# Redesigning a minibinder against a heme-binding protein

How can a small helical protein cover exposed hydrophobic side chains while also satisfying the charges and backbone groups around them? That is the problem posed by this site on a heme-binding protein from Pseudomonadota.

Target sequence: MLILFLVFQTTFAAPVKPFLTLEMAKKIADVCEKKAKSEGWREVNIAIYDDGGNLKLFRRQDKAFLHSIKIAKLKGHTSAGLPRTTRDLGELNYKSGDRPLGIEEVPGFVIFPGGVPIITNDGYQIGGVGVSGATGDQDEECAKVGITAISSMLN

Starting minibinder: MPFDNIPLEDLSAEERFGVALEAYEEAKRGNEDAKEFMRALVPLFEKLPEPKPFDPSDPKQAAALQLRILARRFRRFEREEEQQ

Modelled complex:
């Protein structure tokens, strides 16, 4: 284990943490938007955040419901800050068999579907995607297919 | 103002939360029409069911929970304004 860490460290001039690029964010948004259109879903808002909780990209399809803009942002910000979908956060909070964790009380967090973390193949979280405007299941699928489309960039 | 024409009964639970969240943020910025809108809605949000056991995979239950939280935050906001 220590030898592997030393070998990994010596392959770089300085340690390079993976990060969410604009190219990645644009591809996620393009694929999600294309999926929503081809399936005939209601128009969506797409909000993509980096692992610092900063907005990287926001895309609103024409006629996407105005009151879903903030919801898309909340979903993306929530899933950029924790390695859980917004659906899974609700399950974690209530299905642990323990006391509720209070996640639903954290300002700026949402626990309904449509937020998905961006995690590299090596397990590093580099951001989150939030989608709102269609159904919660469709919103979540939009985010997931977008992330899958950049799998070759998540190494 | 823009809140008076929103057909809440036609919206999904998530969409209702989006409308209520915008009204809450406008109220915090001092919009009196938004405060009036929130005052009318808060009692309705507080009466939303709290089923036990809670099923977070049910979007209606998840949205209702977060609407109740929003109502509690608005009541706190109004108390804090009264104390200024």
């Amino acid at each position: 284990m220590l030898i592997l860490f030393l070998v990994f460290q010596t392959t770089f001039a300085a340690p390079v943490k993976p990060f969410l690029t604009l190219e990645m964010a644009k591809k996620i948004a393009d694929v999600c938007e294309k999926k929503a259109k081809s399936e005939g879903w209601r128009e969506v808002n797409i909000a993509i955040y980096d692992d610092g909780g900063n907005l990287k990209l926001f895309r609103r399809q024409d006629k996407a419901f105005l009151h879903s803009i903030k919801i898309a942002k909340l979903k993306g910000h929530t899933s950029a800050g924790l390695p859980r979908t917004t659906r899974d956060l609700g399950e974690l909070n209530y299905k642990s068999g323990d006391r509720p964790l209070g996640i639903e009380e954290v300002p700026g967090f949402v626990i309904f579907p449509g937020g998905v973390p961006i995690i590299t193949n090596d397990g590093y979280q580099i951001g989150g995607v939030g989608v709102s405007g269609a159904t919660g299941d469709q919103d979540e699928e939009c985010a997931k297919v977008g992330i899958t489309a950049i799998s070759s960039m998540l190494n | 103002m823009p809140f008076d024409n929103i057909p809440l009964e036609d919206l999904s639970a998530e969409e209702r939360f989006g409308v209520a969240l915008e009204a809450y943020e406008e109220a915090k910025r001092g919009n009196e029409d938004a405060k009036e809108f929130m005052r009318a809605l808060v009692p309705l949000f507080e009466k939303l069911p709290e089923p036990k056991p809670f099923d977070p995979s049910d979007p209606k239950q998840a949205a209702a929970l977060q609407l109740r939280i929003l109502a509690r935050r608005f009541r706190r906001f109004e108390r804090e304004e009264e104390q200024q």

The binder meets the target through helix 1, helix 3 and nearby loops. Each mutant is built on the current lead, the best design so far, and compared with it. All structures and binding changes here are computed, and none is confirmed by measurement.

## A71L

Binder A71, in helix 3, has no steady contact with the target. With A71L in place, the binder is predicted to outbind the starting design, and the mutant becomes the current lead. Leucine makes no steady contact either, so the interface does not explain the gain. It may stabilize the binder's own fold.

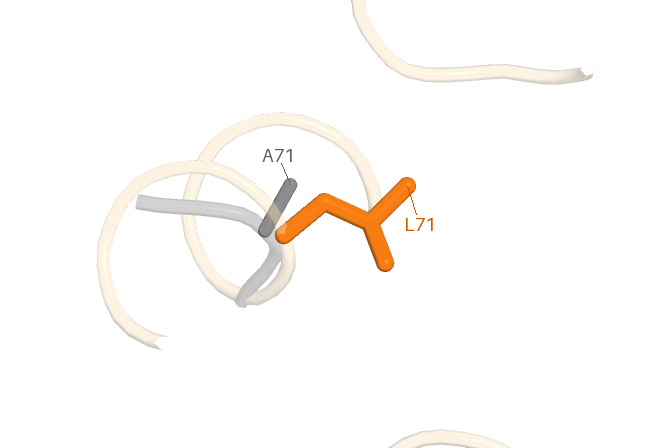
Close-up of A71L, with the old side chain gray and the new one orange; target residues, blue in these views, are too distant to appear here. Each close-up shows one of several predicted models, with close polar atoms joined by dashes; the text counts only contacts that most of the models share.

## L11F + E14I

Binder L11, in a loop, rests on target F65. In helix 1, E14 lies against target I71 and F112, forms a salt bridge with K75 and hydrogen-bonds to S132, though it sits near the like-charged D139. After L11F + E14I, the binder is predicted to hold on far more loosely than the current lead, and both are discarded. The complex cannot be modelled reliably. Losing glutamate's polar bonds is a plausible cause, but the bulkier phenylalanine could also be responsible.

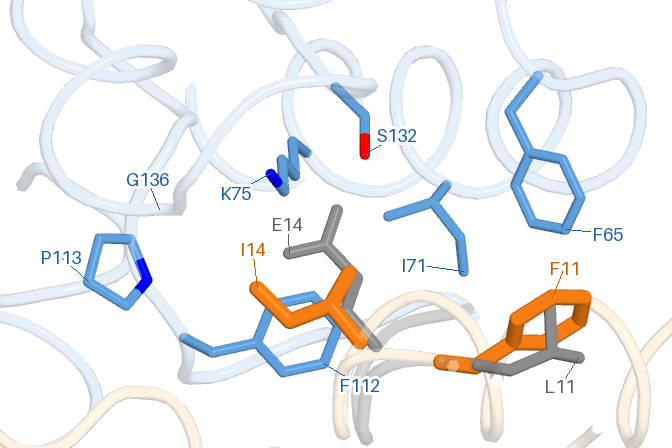
L11F + E14I with target F65, I71, K75, F112 and S132.

## R73Y

Binder R73, in helix 3, lies against target E105, hydrogen-bonding to its backbone and pairing with its charge. The computed outcome of R73Y for target engagement is a loss, so arginine stays. Tyrosine hydrogen-bonds to both the backbone and side chain of E105, and binder E22 gains contact with target K70. A neutral ring cannot form the salt bridge, however, which may explain the decline.

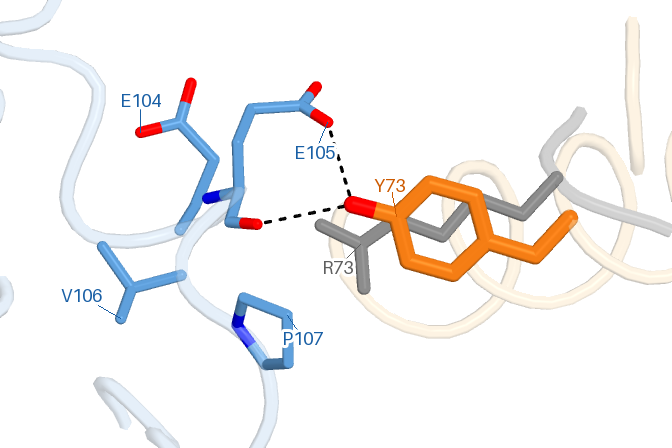
R73Y with target E104, E105 and P107.

## E25L

Binder E25, in helix 1, touches target K70 and forms a salt bridge with it. With E25L in place, the binder is expected to bind far more weakly than the current lead, which is retained. Leucine still touches K70, and binder E22 now does too. A purely hydrocarbon side chain is probably a poor neighbor for the lysine's charged tip.

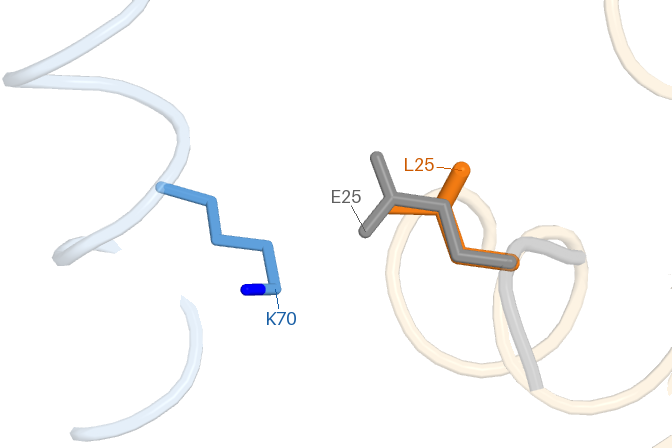
E25L with target K70.

## L65I

Binder L65, in helix 3, sits against target Y94 and E104. After L65I, the binder is predicted to grip more tightly, and this mutant becomes the current lead. Isoleucine only grazes those two residues, so added contact is not the explanation. Branching closer to the backbone may let the surrounding interface settle better.

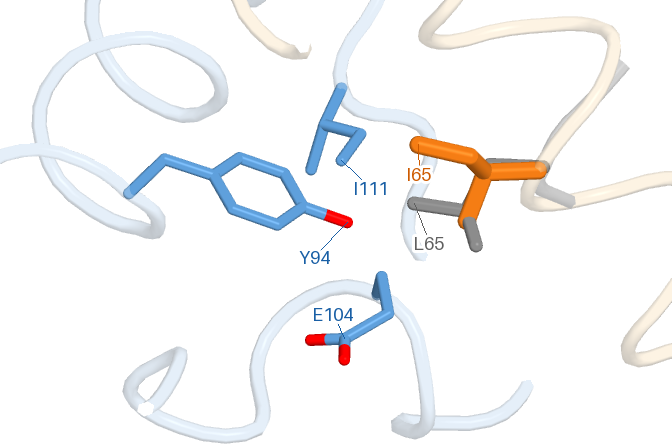
L65I with target Y94, E104 and I111.

## Q66L

Binder Q66, in helix 3, hydrogen-bonds to the backbone of target E104, F109 and I111 while nestling against V110 and I111. The modelled outcome of Q66L is a large loss of engagement, and glutamine is kept. Leucine touches target E104, V110, I111 and F112 but offers no hydrogen bonds. It probably covers backbone groups while leaving them without partners, a cost that hydrophobic packing does not repay.

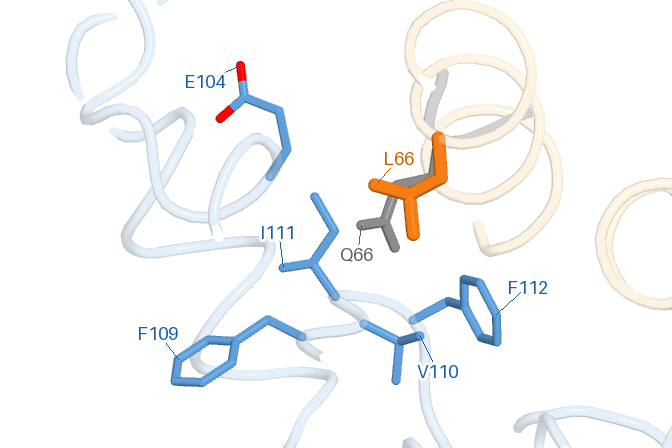
Q66L with target E104, F109, V110, I111 and F112.

## P59K + A63D

In helix 3, binder P59 rests on target P113, and A63 on target F112. With P59K + A63D in place, the binder is predicted to fall far short of the current lead, so neither is adopted. No trustworthy bound arrangement emerges. Both substitutions put a larger, charged group against a nonpolar surface, and either could be disruptive.

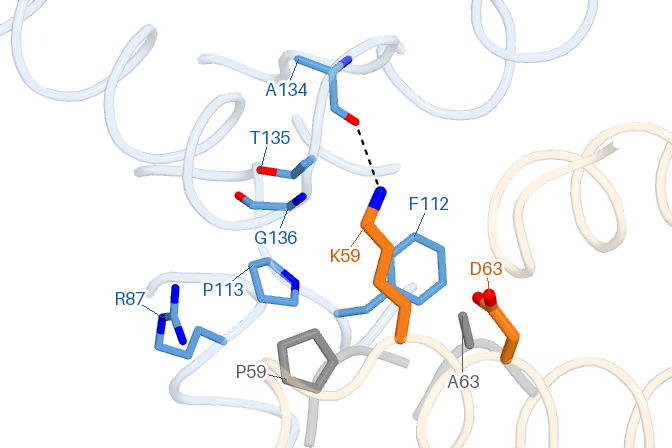
P59K + A63D with target R87, F112 and P113.

## E22D + F54Y

Binder E22, in helix 1, hydrogen-bonds to target H67 and touches H67 and K70. The binder's loop residue F54 has no steady contact in the current lead. After E22D + F54Y, the modelled binder holds on more tightly, and both substitutions enter the current lead. Aspartate keeps the H67 interactions and forms a salt bridge with K70, while tyrosine settles onto target G90, E91 and Y94. Either change could contribute, and this mutant cannot separate them.

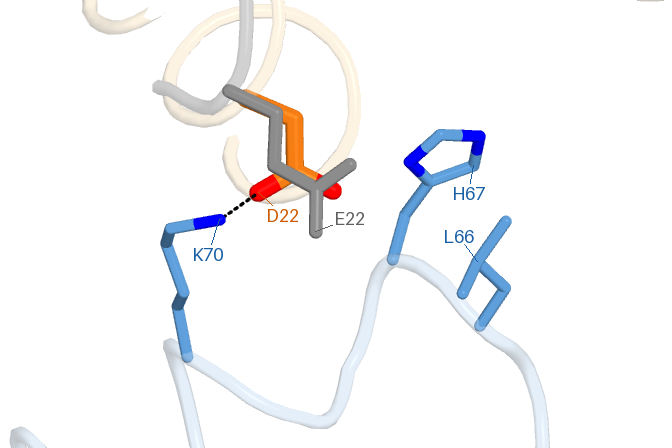
E22D with target L66, H67 and K70.

## F17Y

Binder F17, in helix 1, lies on target I71 and F112. The predicted outcome of F17Y is essentially no change in engagement, so phenylalanine remains. Tyrosine keeps both contacts, although binder L21 and E25 lose touch with target K70. The shared aromatic ring probably does the work, with no evident benefit from the hydroxyl.

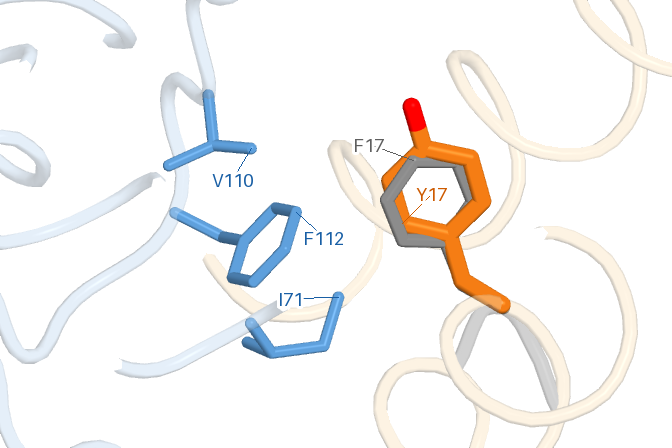
F17Y with target I71, V110 and F112.

## E15F

Binder E15, in helix 1, forms a salt bridge with target R42 and touches F65. With E15F in place, the binder is expected to match the current lead, and the substitution is set aside. The ring lies against target R42, F65 and G133. Either this packing offsets the lost salt bridge, or that bridge contributes little.

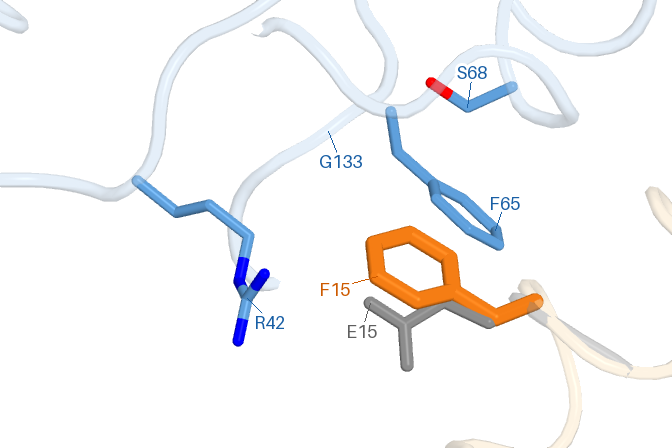
E15F with target R42, F65 and G133.

## D22N

Binder D22 touches and hydrogen-bonds to target H67, and pairs with the charge of K70. After D22N, the binder is predicted to hold on about as tightly as the current lead, which keeps aspartate. Asparagine preserves the H67 interactions and hydrogen-bonds to K70. A short polar side chain that reaches both partners seems sufficient, even without a charge.

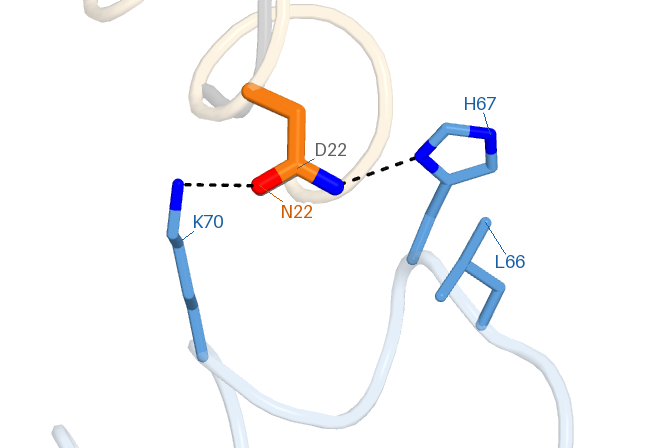
D22N with target L66, H67 and K70.

## E15N

Binder E15 still pairs with target R42 and rests on F65. The computed outcome of E15N is no appreciable change in engagement, and glutamate stays. Asparagine retains only the F65 contact. Since neither this mutant nor E15F suffers without the salt bridge, that bridge is probably dispensable.

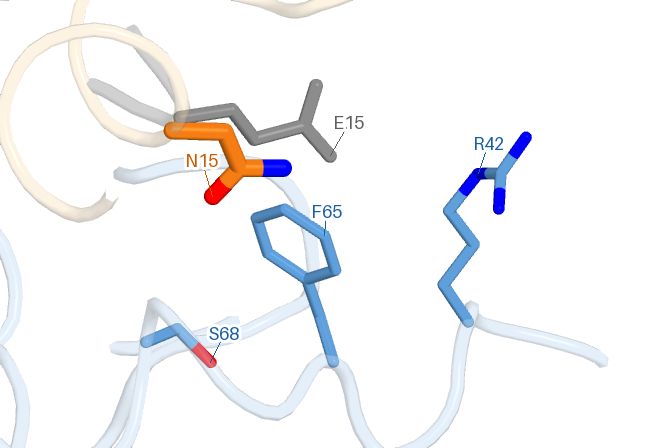
E15N with target R42, F65 and S68.

## L21F + A63G

Binder L21, in helix 1, touches target K70, while A63, in helix 3, touches target F112. With L21F + A63G in place, the binder is predicted to underperform the current lead, and the pair is dropped.

Phenylalanine reaches target K70 and L74, but glycine hardly meets F112. Binder Q66 loses its hydrogen bonds to the backbone of target E104 and F109, and binder R29 approaches the like-charged K70. New contacts, from binder P56 to target R87 and from binder I65 to target E104, apparently do not compensate. Glycine may loosen helix 3, though neither substitution is tested alone.

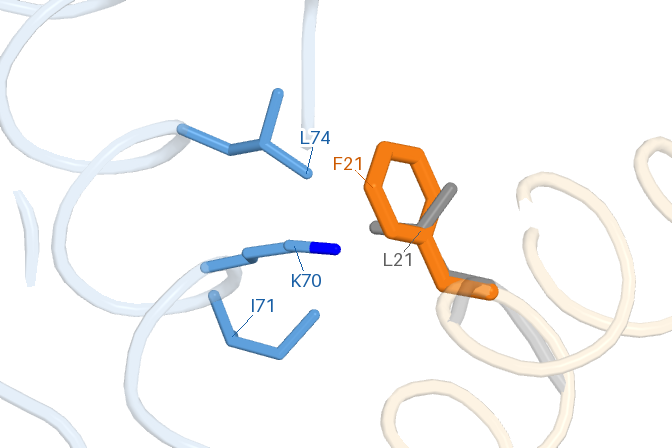
L21F with target K70, I71 and L74.

## I65V

Binder I65 rests on target Y94 in the current lead. After I65V, the binder is expected to hold on about as tightly as before, so isoleucine is retained. Valine only brushes target Y94 and E104. It shares isoleucine's branching near the backbone, supporting the idea that shape matters more here than contact area.

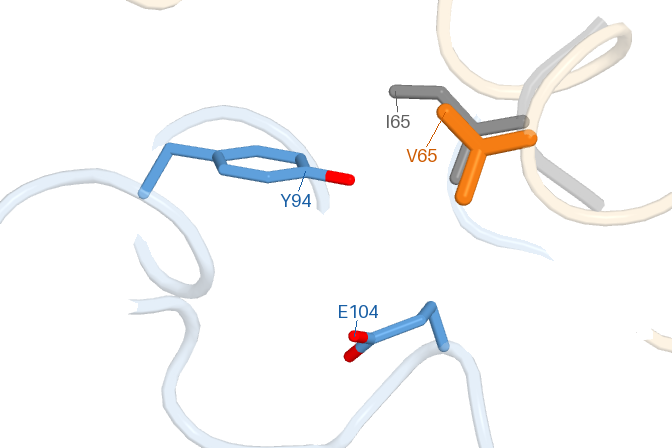
I65V with target Y94 and E104.

## E25Q

Binder E25 touches target K70, though without a salt bridge in the current lead. The modelled outcome of E25Q is unchanged engagement, and the substitution is not carried forward. Glutamine keeps the contact. Alongside E25L, tested on an earlier lead, this suggests that the position needs polarity more than negative charge.

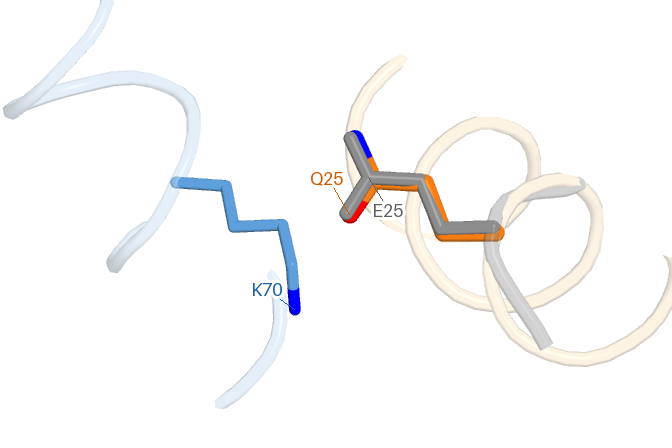
E25Q with target K70.

## Y54F

The binder's loop residue Y54 lies across target G90, E91 and Y94. With Y54F in place, the binder is predicted to equal the current lead, which keeps tyrosine. Phenylalanine touches only Y94. Because this reversal costs so little, E22D probably supplied more of the earlier pair's gain.

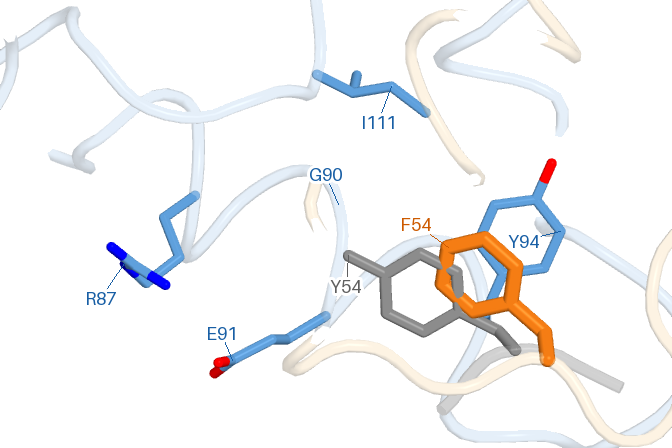
Y54F with target G90, E91 and Y94.

## L21W

Binder L21 sits against target K70. After L21W, the modelled binder holds on about as tightly as the current lead, and leucine stays. Tryptophan reaches target K70 and L74, and binder F17 gains contact with target V110. However, binder D22 loses its salt bridge to K70 and E25 loses its contact, so the effects may cancel. Tolerance of this large ring points toward A63G as the likelier problem in L21F + A63G.

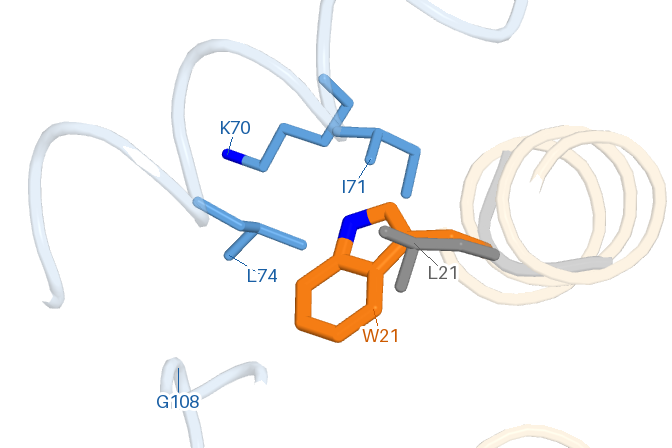
L21W with target K70, I71 and L74.

## V19L

Binder V19, in helix 1, touches target F65 and H67. The predicted outcome of V19L is no real change in engagement, so valine remains. Leucine keeps only the H67 contact, and binder Y54 loses touch with target E91. These contacts probably contribute little.

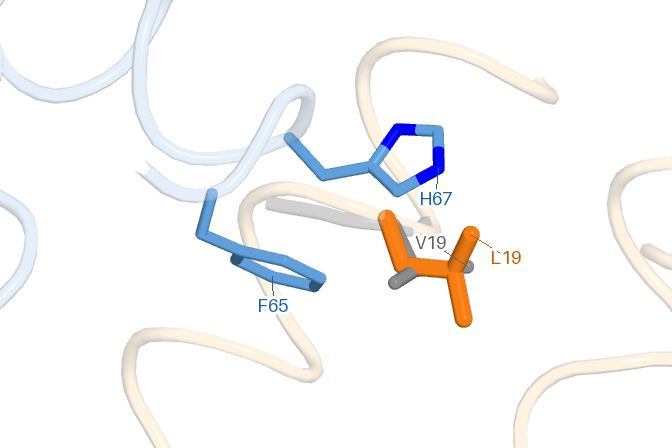
V19L with target F65 and H67.

## The final design

The best design carries E22D + F54Y + L65I + A71L. It is predicted to bind far better than the starting design, with a confidently modelled interface.

Final sequence: MPFDNIPLEDLSAEERFGVALDAYEEAKRGNEDAKEFMRALVPLFEKLPEPKPYDPSDPKQAAAIQLRILLRRFRRFEREEEQQ

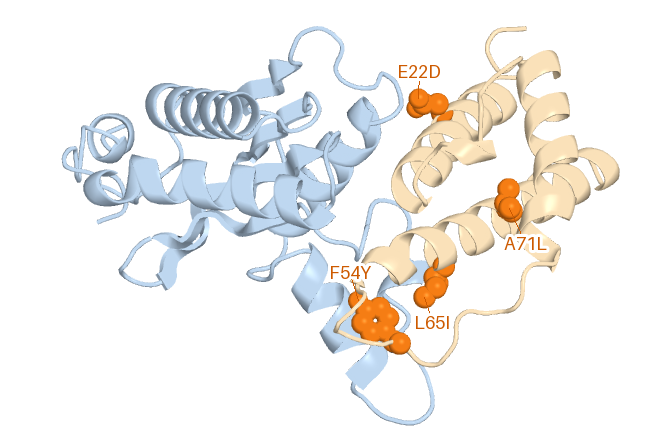
The final complex, with the target pale blue, the binder pale orange and the substituted side chains as orange spheres.

## What this target wants from a binder

The predictions favor nonpolar packing supported by well-placed polar groups. In helix 3, binder Q66 supplies an amide to the target backbone at E104, F109 and I111, and arginine is preferred over tyrosine at position 73, beside target E105. Compact residues at binder positions 59, 62 and 63 cover target I111, F112 and P113. Position 65 favors isoleucine or valine, and position 71 favors leucine despite lacking steady target contact.

In helix 1, the predictions favor short polar residues at position 22 and polar ones at 25, facing target H67 and K70. Either aromatic residue tested at 17 suits target I71 and F112. E14 is worth preserving for target K75 and S132, although it was never changed alone. Binder positions 15, 19 and 21 look tolerant, and loop position 54 accepts phenylalanine or tyrosine.

The models argue against replacing Q66 or E25 with leucine and, less conclusively, against charges at 59 and 63 or glycine at 63. They show no advantage in adding bulk merely to touch more of the target.